Editing a nanobody against holo-[acyl-carrier-protein] synthase

The target is holo-[acyl-carrier-protein] synthase from Clostridiales bacterium UBA8960, or possibly one domain of it. The site consists mainly of strands, with adjoining loops and some helical surface.

Target sequence: MFEEKGNNLQTIAGNFAAKEAISKSLGLGIRGYNFKDIEILRNSLGKPIVNTYNNLEQICIQYSVLEIKVSISHSDNYAVANAITITT

Starting nanobody: QVQLVESGGGLVQAGGSLRLSCAASRRISGVRNMAWFRQAPGKEREFVAKIRISLNITTYGDSVKGRFTISRDNAEYLVYLQMDSLKPEDTAVYYCAASRINVYELEPEDVTYWGQGTQVTVSS

The predicted pose of the binder on its target:
């Protein structure tokens, strides 16, 4: 079961950091999308999962993106994220 | 309410073939992967095969590679599993699965919808 994490300040900061990391992992040539096209979900064990939508999903299909992996670390005052894009 | 319905299971002799089908009870938006898992008595549910819908890329578990083929019908979200050269070790309940996420290696925890399963029994 996949559920979006709630909207507390720590979650919001983590999601923002993650979307920045994901954008960087997709490379500099990708344009024509916005942050709403990236969704960060959690599987039943709490693992972060990245889905892309709309124009960004079409770009990912064009570039044969198999998966975007993200890790997110939180503290009370900080969030840090890293992302890796996996292609064929 | 979405239901995945498997069909085509049954009893077959070793070396034989079966073709499983999976259909959704209604259109499912946002599905990224369709897959088959199986579970033998006393064992954990095991990945069998997956197809990534938009890329049409298939992957297989090591124990079935070269013997099983996953395919789909784009118009109806119908998914098939052709099982050739069946062995007694393939005896299990086979589950259709759908996932709404973009993952390359699909784990049971990544599955959004499960079918109820169909029994495949391979006799020696």
């Amino acid at each position: 079961m996949f559920e979006e994490k709630g909207n507390n300040l720590q979650t919001i900061a983590g999601n923002f950091a993650a979307k920045e990391a994901i954008s960087k992992s997709l490379g500099l040539g990708i344009r024509g999308y916005n942050f709403k096209d990236i969704e960060i979900l959690r599987n039943s064990l709490g693992k972060p999962i990245v889905n892309t939508y709309n124009n960004l999903e079409q770009i990912c299909i064009q570039y044969s993106v198999l998966e975007i992996k993200v890790s997110i670390s939180h503290s009370d005052n900080y969030a840090v994220a890293n992302a890796i894009t996996i292609t064929t | 309410q979405v239901q995945l319905v498997e069909s085509g299971g049954g009893l077959v002799q070793a070396g034989g073939s079966l073709r499983l089908s999976c259909a959704a009870s209604r259109r499912i938006s946002g599905v990224r992967n369709m897959a088959w898992f199986r579970q033998a008595p006393g064992k954990e549910r095991e990945f069998v095969a997956k197809i990534r819908i938009s890329l049409n890329i298939t992957t297989y578990g090591d124990s079935v590679k070269g013997r099983f083929t996953i395919s789909r019908d784009n118009a109806e979200y119908l998914v098939y599993l052709q099982m050739d050269s069946l062995k007694p070790e393939d005896t299990a309940v086979y589950y259709c699965a759908a996932s709404r996420i973009n993952v390359y290696e699909l784990e049971p925890e990544d599955v959004t919808y499960w079918g109820q399963g169909t029994q495949v029994t391979v006799s020696s």

Numbering runs sequentially along each chain and follows no antibody scheme. At the start, the binder's CDR3 loop meets the target around Ile49, Asn51, Leu66 and Glu67, while CDR1 and CDR2 reach the target's helical residues Glu57 and Ile61. All structures and binding outcomes here are computed, not measured.

Step 1. The edits are R32H, L55F and Y104L. Binder Arg32 hydrogen-bonds to the target's Thr52 backbone and pairs with Glu57, Leu55 rests on target Ile61, and Tyr104 contacts target Leu66 and Glu67. Together the edits are predicted to strongly disfavor binding and are dropped. No reliable pose emerges, so contacts cannot explain the loss.

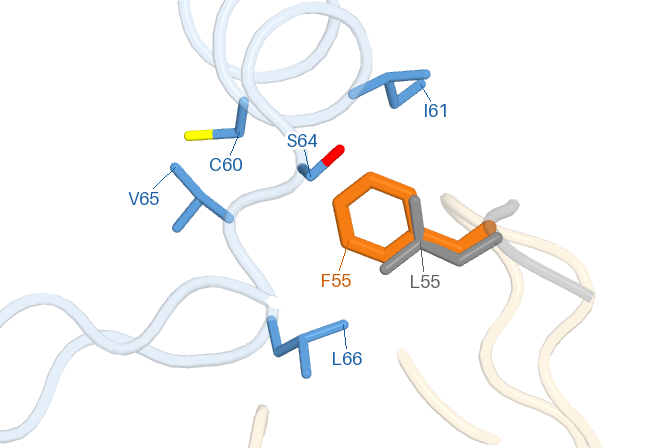
L55F near target Ile61, Ser64 and Leu66, with the old side chain gray, the new one orange and target residues blue. Dashes in these pictures mark polar contacts in a single prediction; the discussion ignores those that don't recur across predictions.

Step 2. R52Q and D110S replace binder residues that hydrogen-bond to the target's Leu66 backbone and Asn43, respectively. If both edits are made, predicted binding is poorer, so the starting design stays. The model cannot place the variant with confidence. The shorter side chains may fail to reach their partners.

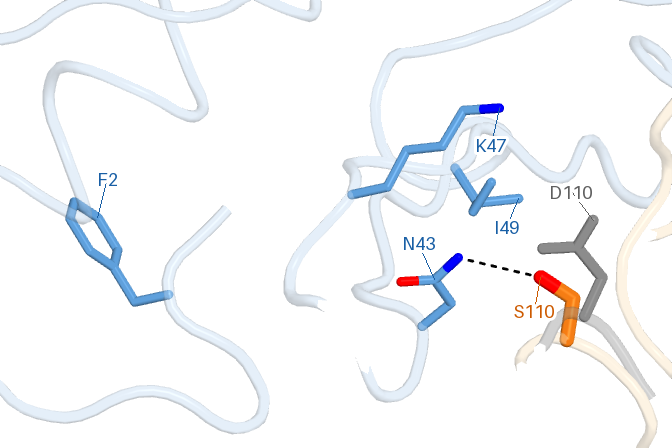
D110S near target Asn43, Lys47 and Ile49.

Step 3. V103I, E109K and V111I all fall in CDR3. Val103 sits against target Ile49 and Glu67, Glu109 leans on target Leu45, and Val111 has no lasting contact. The model says the set weakens the interface, and it is discarded. The pose is uncertain, leaving added bulk and charge reversal as possible causes.

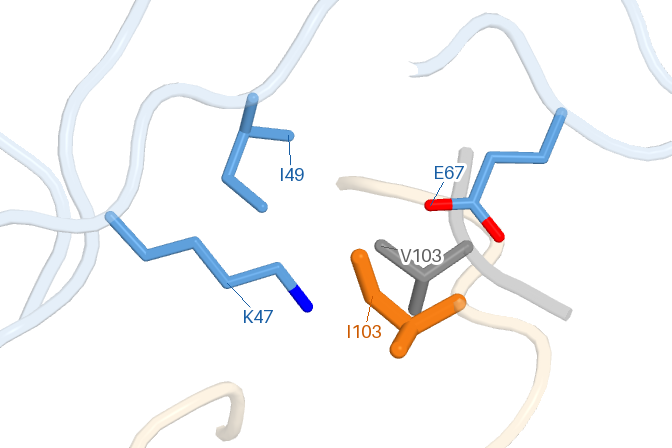
V103I laid onto the earlier pose, beside target Lys47, Ile49 and Glu67.

Step 4. The edits are I101S, Y104R and D110S. Binder Ile101 touches target Ile49 and Asn51, Tyr104 meets target Leu66 and Glu67, and Asp110 bonds to target Asn43. Owing to these edits, the modelled complex weakens greatly, and none is kept. No dependable pose results. Losing nonpolar contact at 101 is a plausible contributor, though it is not isolated.

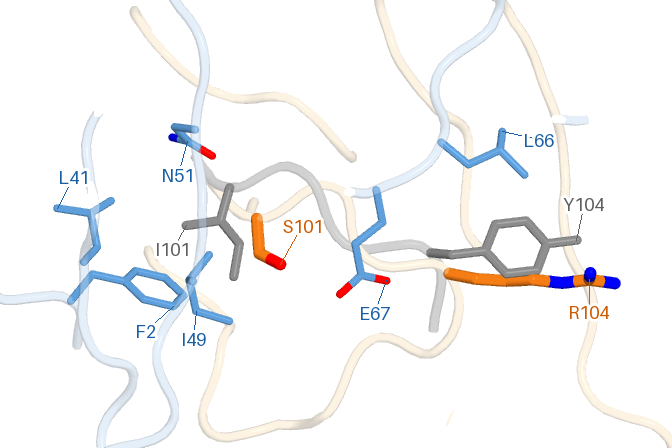
Y104R and I101S laid onto the earlier pose, with target Ile49, Asn51, Leu66 and Glu67.

Step 5. Y104L is tried alone. Binder Tyr104 lies against target Leu66, and its backbone hydrogen-bonds to target Glu67. The predicted binding verdict is steady, and tyrosine stays. Leucine preserves both interactions and also rests against Glu67. The ring therefore seems dispensable, and this edit by itself does not account for step 1.

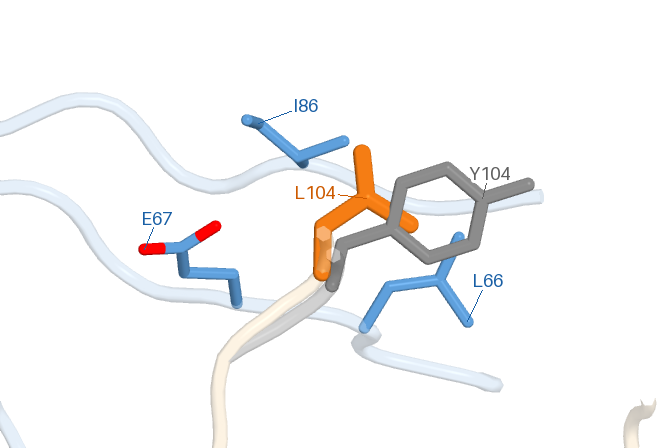
Y104L beside target Leu66, Glu67 and Ile86.

Step 6. I57Y and N102L come together. Ile57 in CDR2 only grazes target Leu66 and Thr88, while Asn102 in CDR3 bonds through its backbone to target Asn51. The pair is predicted to favor binding, giving a new best design so far. Tyr57 settles against Leu66 and Thr88, and Leu102 keeps the backbone bond while meeting target Leu66 and Glu67. Binder Arg32 gains contact with Asn51, and binder Arg52 loses its bond to Leu66. Fuller burial of the nonpolar Leu66 probably helps, through either edit or both.

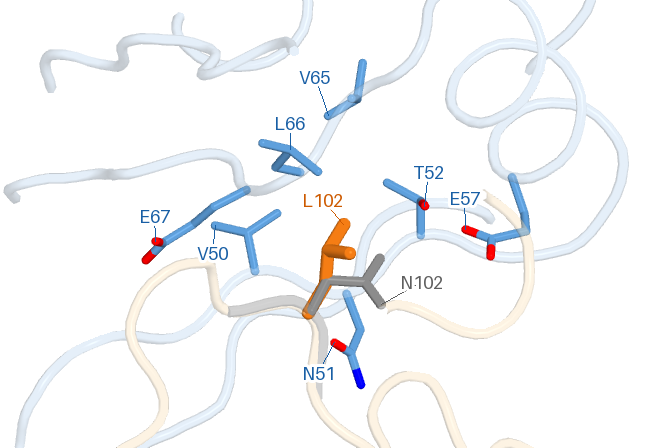
N102L among target Asn51, Leu66 and Glu67.

Step 7. Y57S removes the binder ring lying on target Leu66 and Thr88. With this edit, binding is expected to be far poorer, so Tyr57 is retained. The variant has no trustworthy pose. Serine is probably too small and polar to cover that patch.

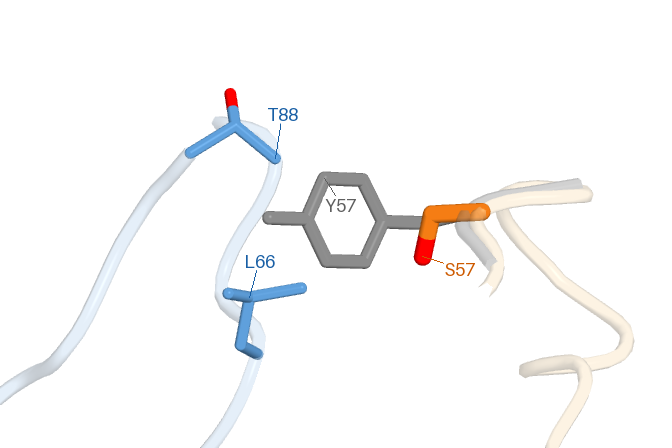
Y57S beside target Leu66 and Thr88.

Step 8. R32Y replaces the CDR1 arginine that touches target Asn51, bonds to the Thr52 backbone and forms a salt bridge with Glu57. The model says the edit strengthens the interface, and it is carried forward. Tyr32 keeps the first two contacts without the salt bridge. Elsewhere, binder Arg52 bonds to the target's Val65 backbone, and binder Tyr104 loses packing against Glu67. A rigid ring may hold these contacts at less conformational cost than a flexible arginine.

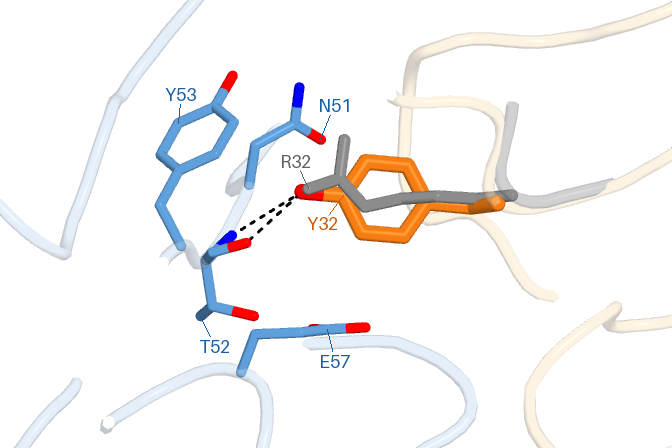
R32Y with target Asn51, Thr52, Tyr53 and Glu57.

Step 9. The edits are Y32R, Y57L and L102N. Binder Tyr32 contacts target Asn51 and Thr52, Tyr57 covers target Leu66 and Thr88, and Leu102 meets target Asn51 and Leu66. Owing to the edits, the computed complex weakens, and the best design so far stands. Arg32 recovers its salt bridge but loses Asn51, Leu57 merely brushes Leu66, and Asn102 keeps only its backbone bond. Binder Arg52 switches back to Leu66, and binder Leu55 leaves target Ser64. The restored charge pair apparently cannot offset the lost packing.

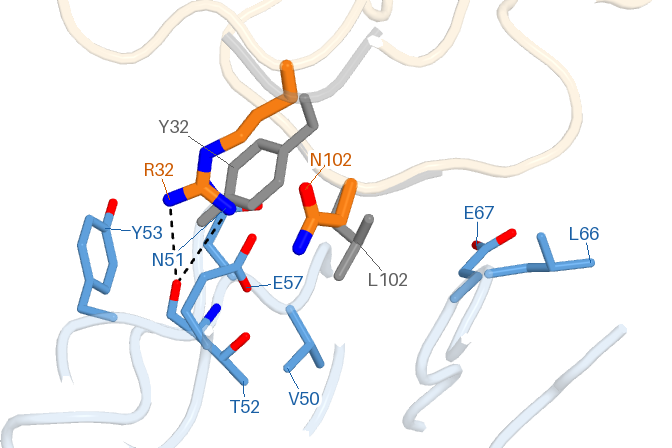
L102N and Y32R with target Asn51, Thr52, Glu57 and Leu66.

Step 10. Y32N changes the binder tyrosine that rests on target Asn51 and bonds to the Thr52 backbone. The verdict on predicted binding is much worsened, and Tyr32 stays. The model finds no convincing placement. Asparagine can form hydrogen bonds, but likely lacks the reach that tyrosine and arginine share.

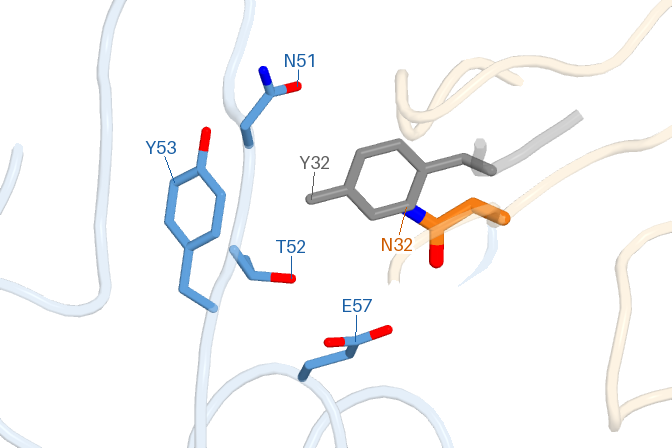
Y32N near target Asn51, Thr52, Tyr53 and Glu57.

Step 11. The edits are S54Y, V103E and Y104N. Binder Ser54 touches target Ile61, Val103 touches target Ile49 and Glu67, and Tyr104 meets target Leu66 and Glu67. The combination disfavors binding in the model and is set aside. Tyr54 still meets Ile61, Glu103 trades its packing for a salt bridge with target Lys47, and Asn104 touches Glu67 without the backbone bond. In CDR1, Arg27 and Gly30 engage target Glu57, while Tyr32 leaves Asn51 and alters its bond to Thr52. Binder Leu55 also loses Ile61. This suggests a shifted fit in which new polar contacts do not repay those lost.

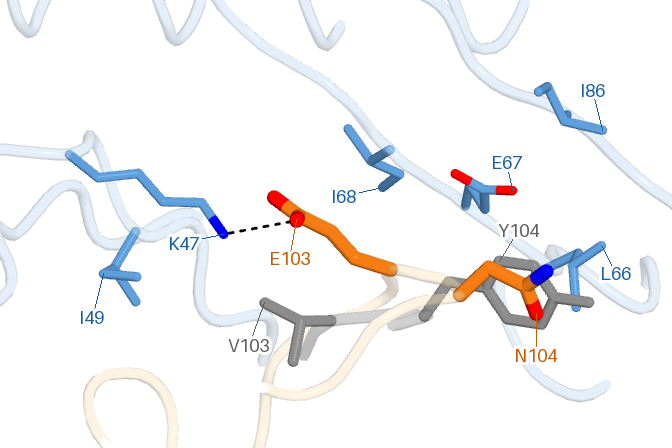
V103E and Y104N with target Lys47, Ile49, Leu66 and Glu67.

Step 12. V103H replaces the binder valine seated against target Ile49 and Glu67. If it is made, predicted binding is much poorer, so valine remains. There is no reliable pose to inspect, but a larger, more polar ring may not fit this spot.

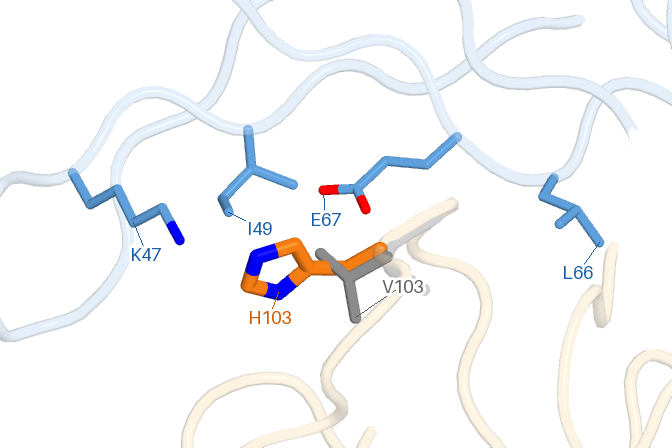
V103H among target Lys47, Ile49, Leu66 and Glu67.

Step 13. I101Y changes a CDR3 residue that at this point touches only target Ile49. According to the model, the edit strengthens the interface, and it joins the best design so far. Tyr101 spans target Leu41, Asn43 and Ile49, and binder Asp110 gains a salt bridge with target Lys47. The ring probably covers surface that isoleucine cannot reach.

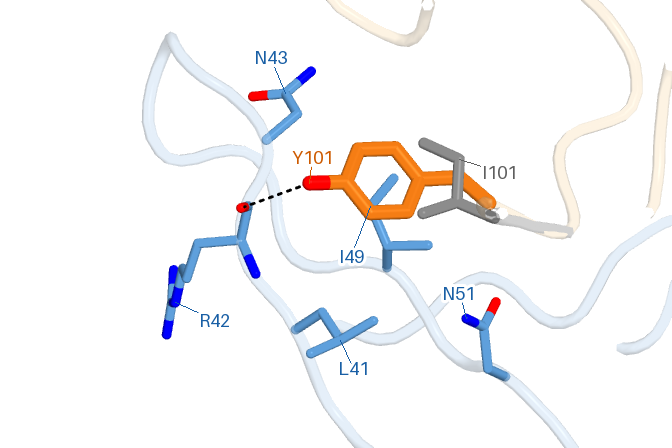
I101Y beside target Leu41, Asn43 and Ile49.

Step 14. R100K alters a binder residue whose backbone hydrogen-bonds to target Asn51. With this edit, the modelled complex holds about as before, and Arg100 is kept. Lys100 makes the same bond, presumably because a main-chain contact depends little on which long, positive side chain is attached.

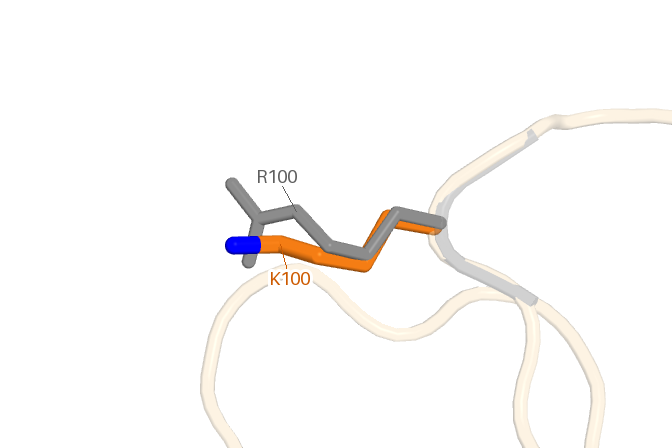
R100K, with no target residue close enough to be drawn.

Step 15. The edits are G30K, Y57I and Y104N. Gly30 in CDR1 has no stable contact, binder Tyr57 covers target Leu66 and Thr88, and Tyr104 meets target Leu66 and Glu67. The computed binding verdict is improved, and all three are adopted. Lys30 bonds to the target's Thr52 backbone, lies against Tyr53 and forms a salt bridge with Glu57. Asn104 touches Leu66 and Glu67 with the backbone bond intact, binder Ile57 only skims its patch, and the binder's Glu109 backbone bonds to target Ser44. The lysine's contacts may outweigh the reduced packing at 57, but no variant separates these edits.

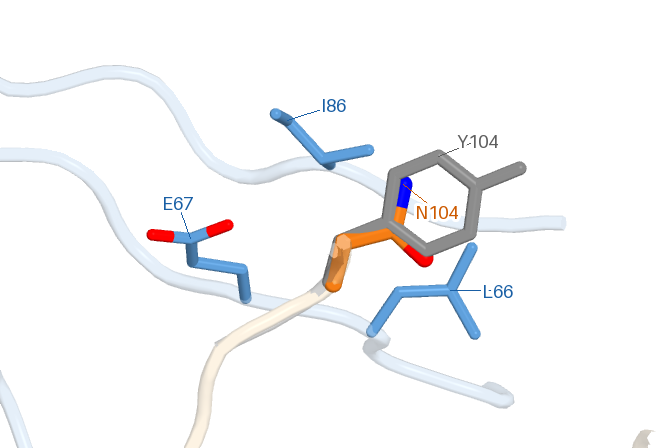
Y104N beside target Leu66, Glu67 and Ile86.

Step 16. The edits are Y32D, V103F and E109I. Binder Tyr32 contacts target Asn51 and Thr52, Val103 touches target Glu67, and Glu109 meets target Ser44 and Leu45. The set is predicted to strongly disfavor binding and is dropped. No clear pose is available. A short residue at 32 and a bulky one at 103 echo steps 10 and 12, so either may contribute.

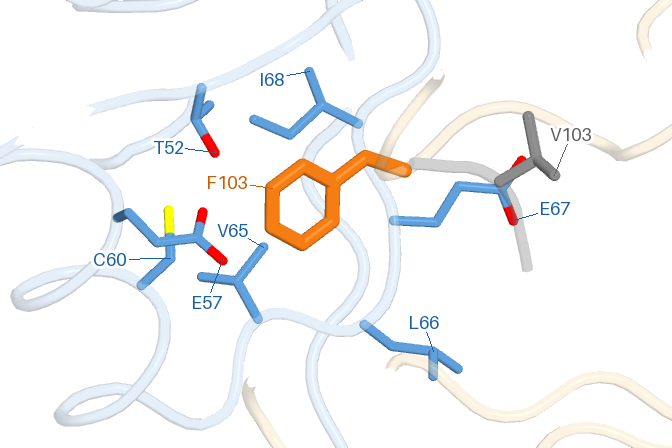
V103F with target Val65, Leu66, Glu67 and Ile68.

The best design overall comes from step 15 and differs from the start by G30K, R32Y, I101Y, N102L and Y104N. Its predicted binding is far better than the start's, and its interface is modelled with confidence.

Final nanobody: QVQLVESGGGLVQAGGSLRLSCAASRRISKVYNMAWFRQAPGKEREFVAKIRISLNITTYGDSVKGRFTISRDNAEYLVYLQMDSLKPEDTAVYYCAASRYLVNELEPEDVTYWGQGTQVTVSS

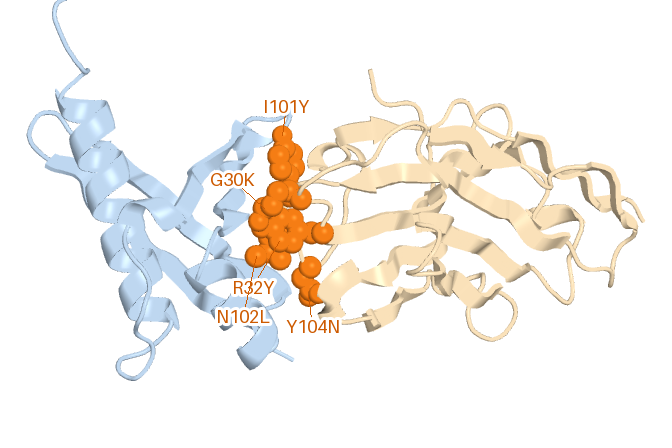
The whole final complex, with the target pale blue, the binder pale orange and side chains that differ from the start as orange spheres.

The predictions favor a CDR3 held by backbone hydrogen bonds, from binder positions 100 and 102 to target Asn51 and from 104 to target Glu67. Position 100 accepts arginine or lysine, and 104 accepts tyrosine, leucine or, in the final setting, asparagine. Between them, the preferred side chains are a broad aromatic at 101 over target Leu41 and Ile49, leucine at 102 against target Leu66 (never tested alone), and compact valine at 103. Binder Glu109 and Asp110 extend the interface to target Asn43, Ser44, Leu45 and Lys47.

In CDR1, the predictions favor tyrosine at 32 reaching target Asn51 and Thr52, and probably lysine at 30 facing target Glu57. In CDR2, Ser54 and Leu55 cover target Ile61, Arg52 bonds to the target backbone, and position 57 suits tyrosine or, alongside other edits, isoleucine. The clearest things to avoid are short polar residues at binder positions 32 and 57 and bulky rings at 103. Giving up close packing for a salt bridge also appears unfavorable.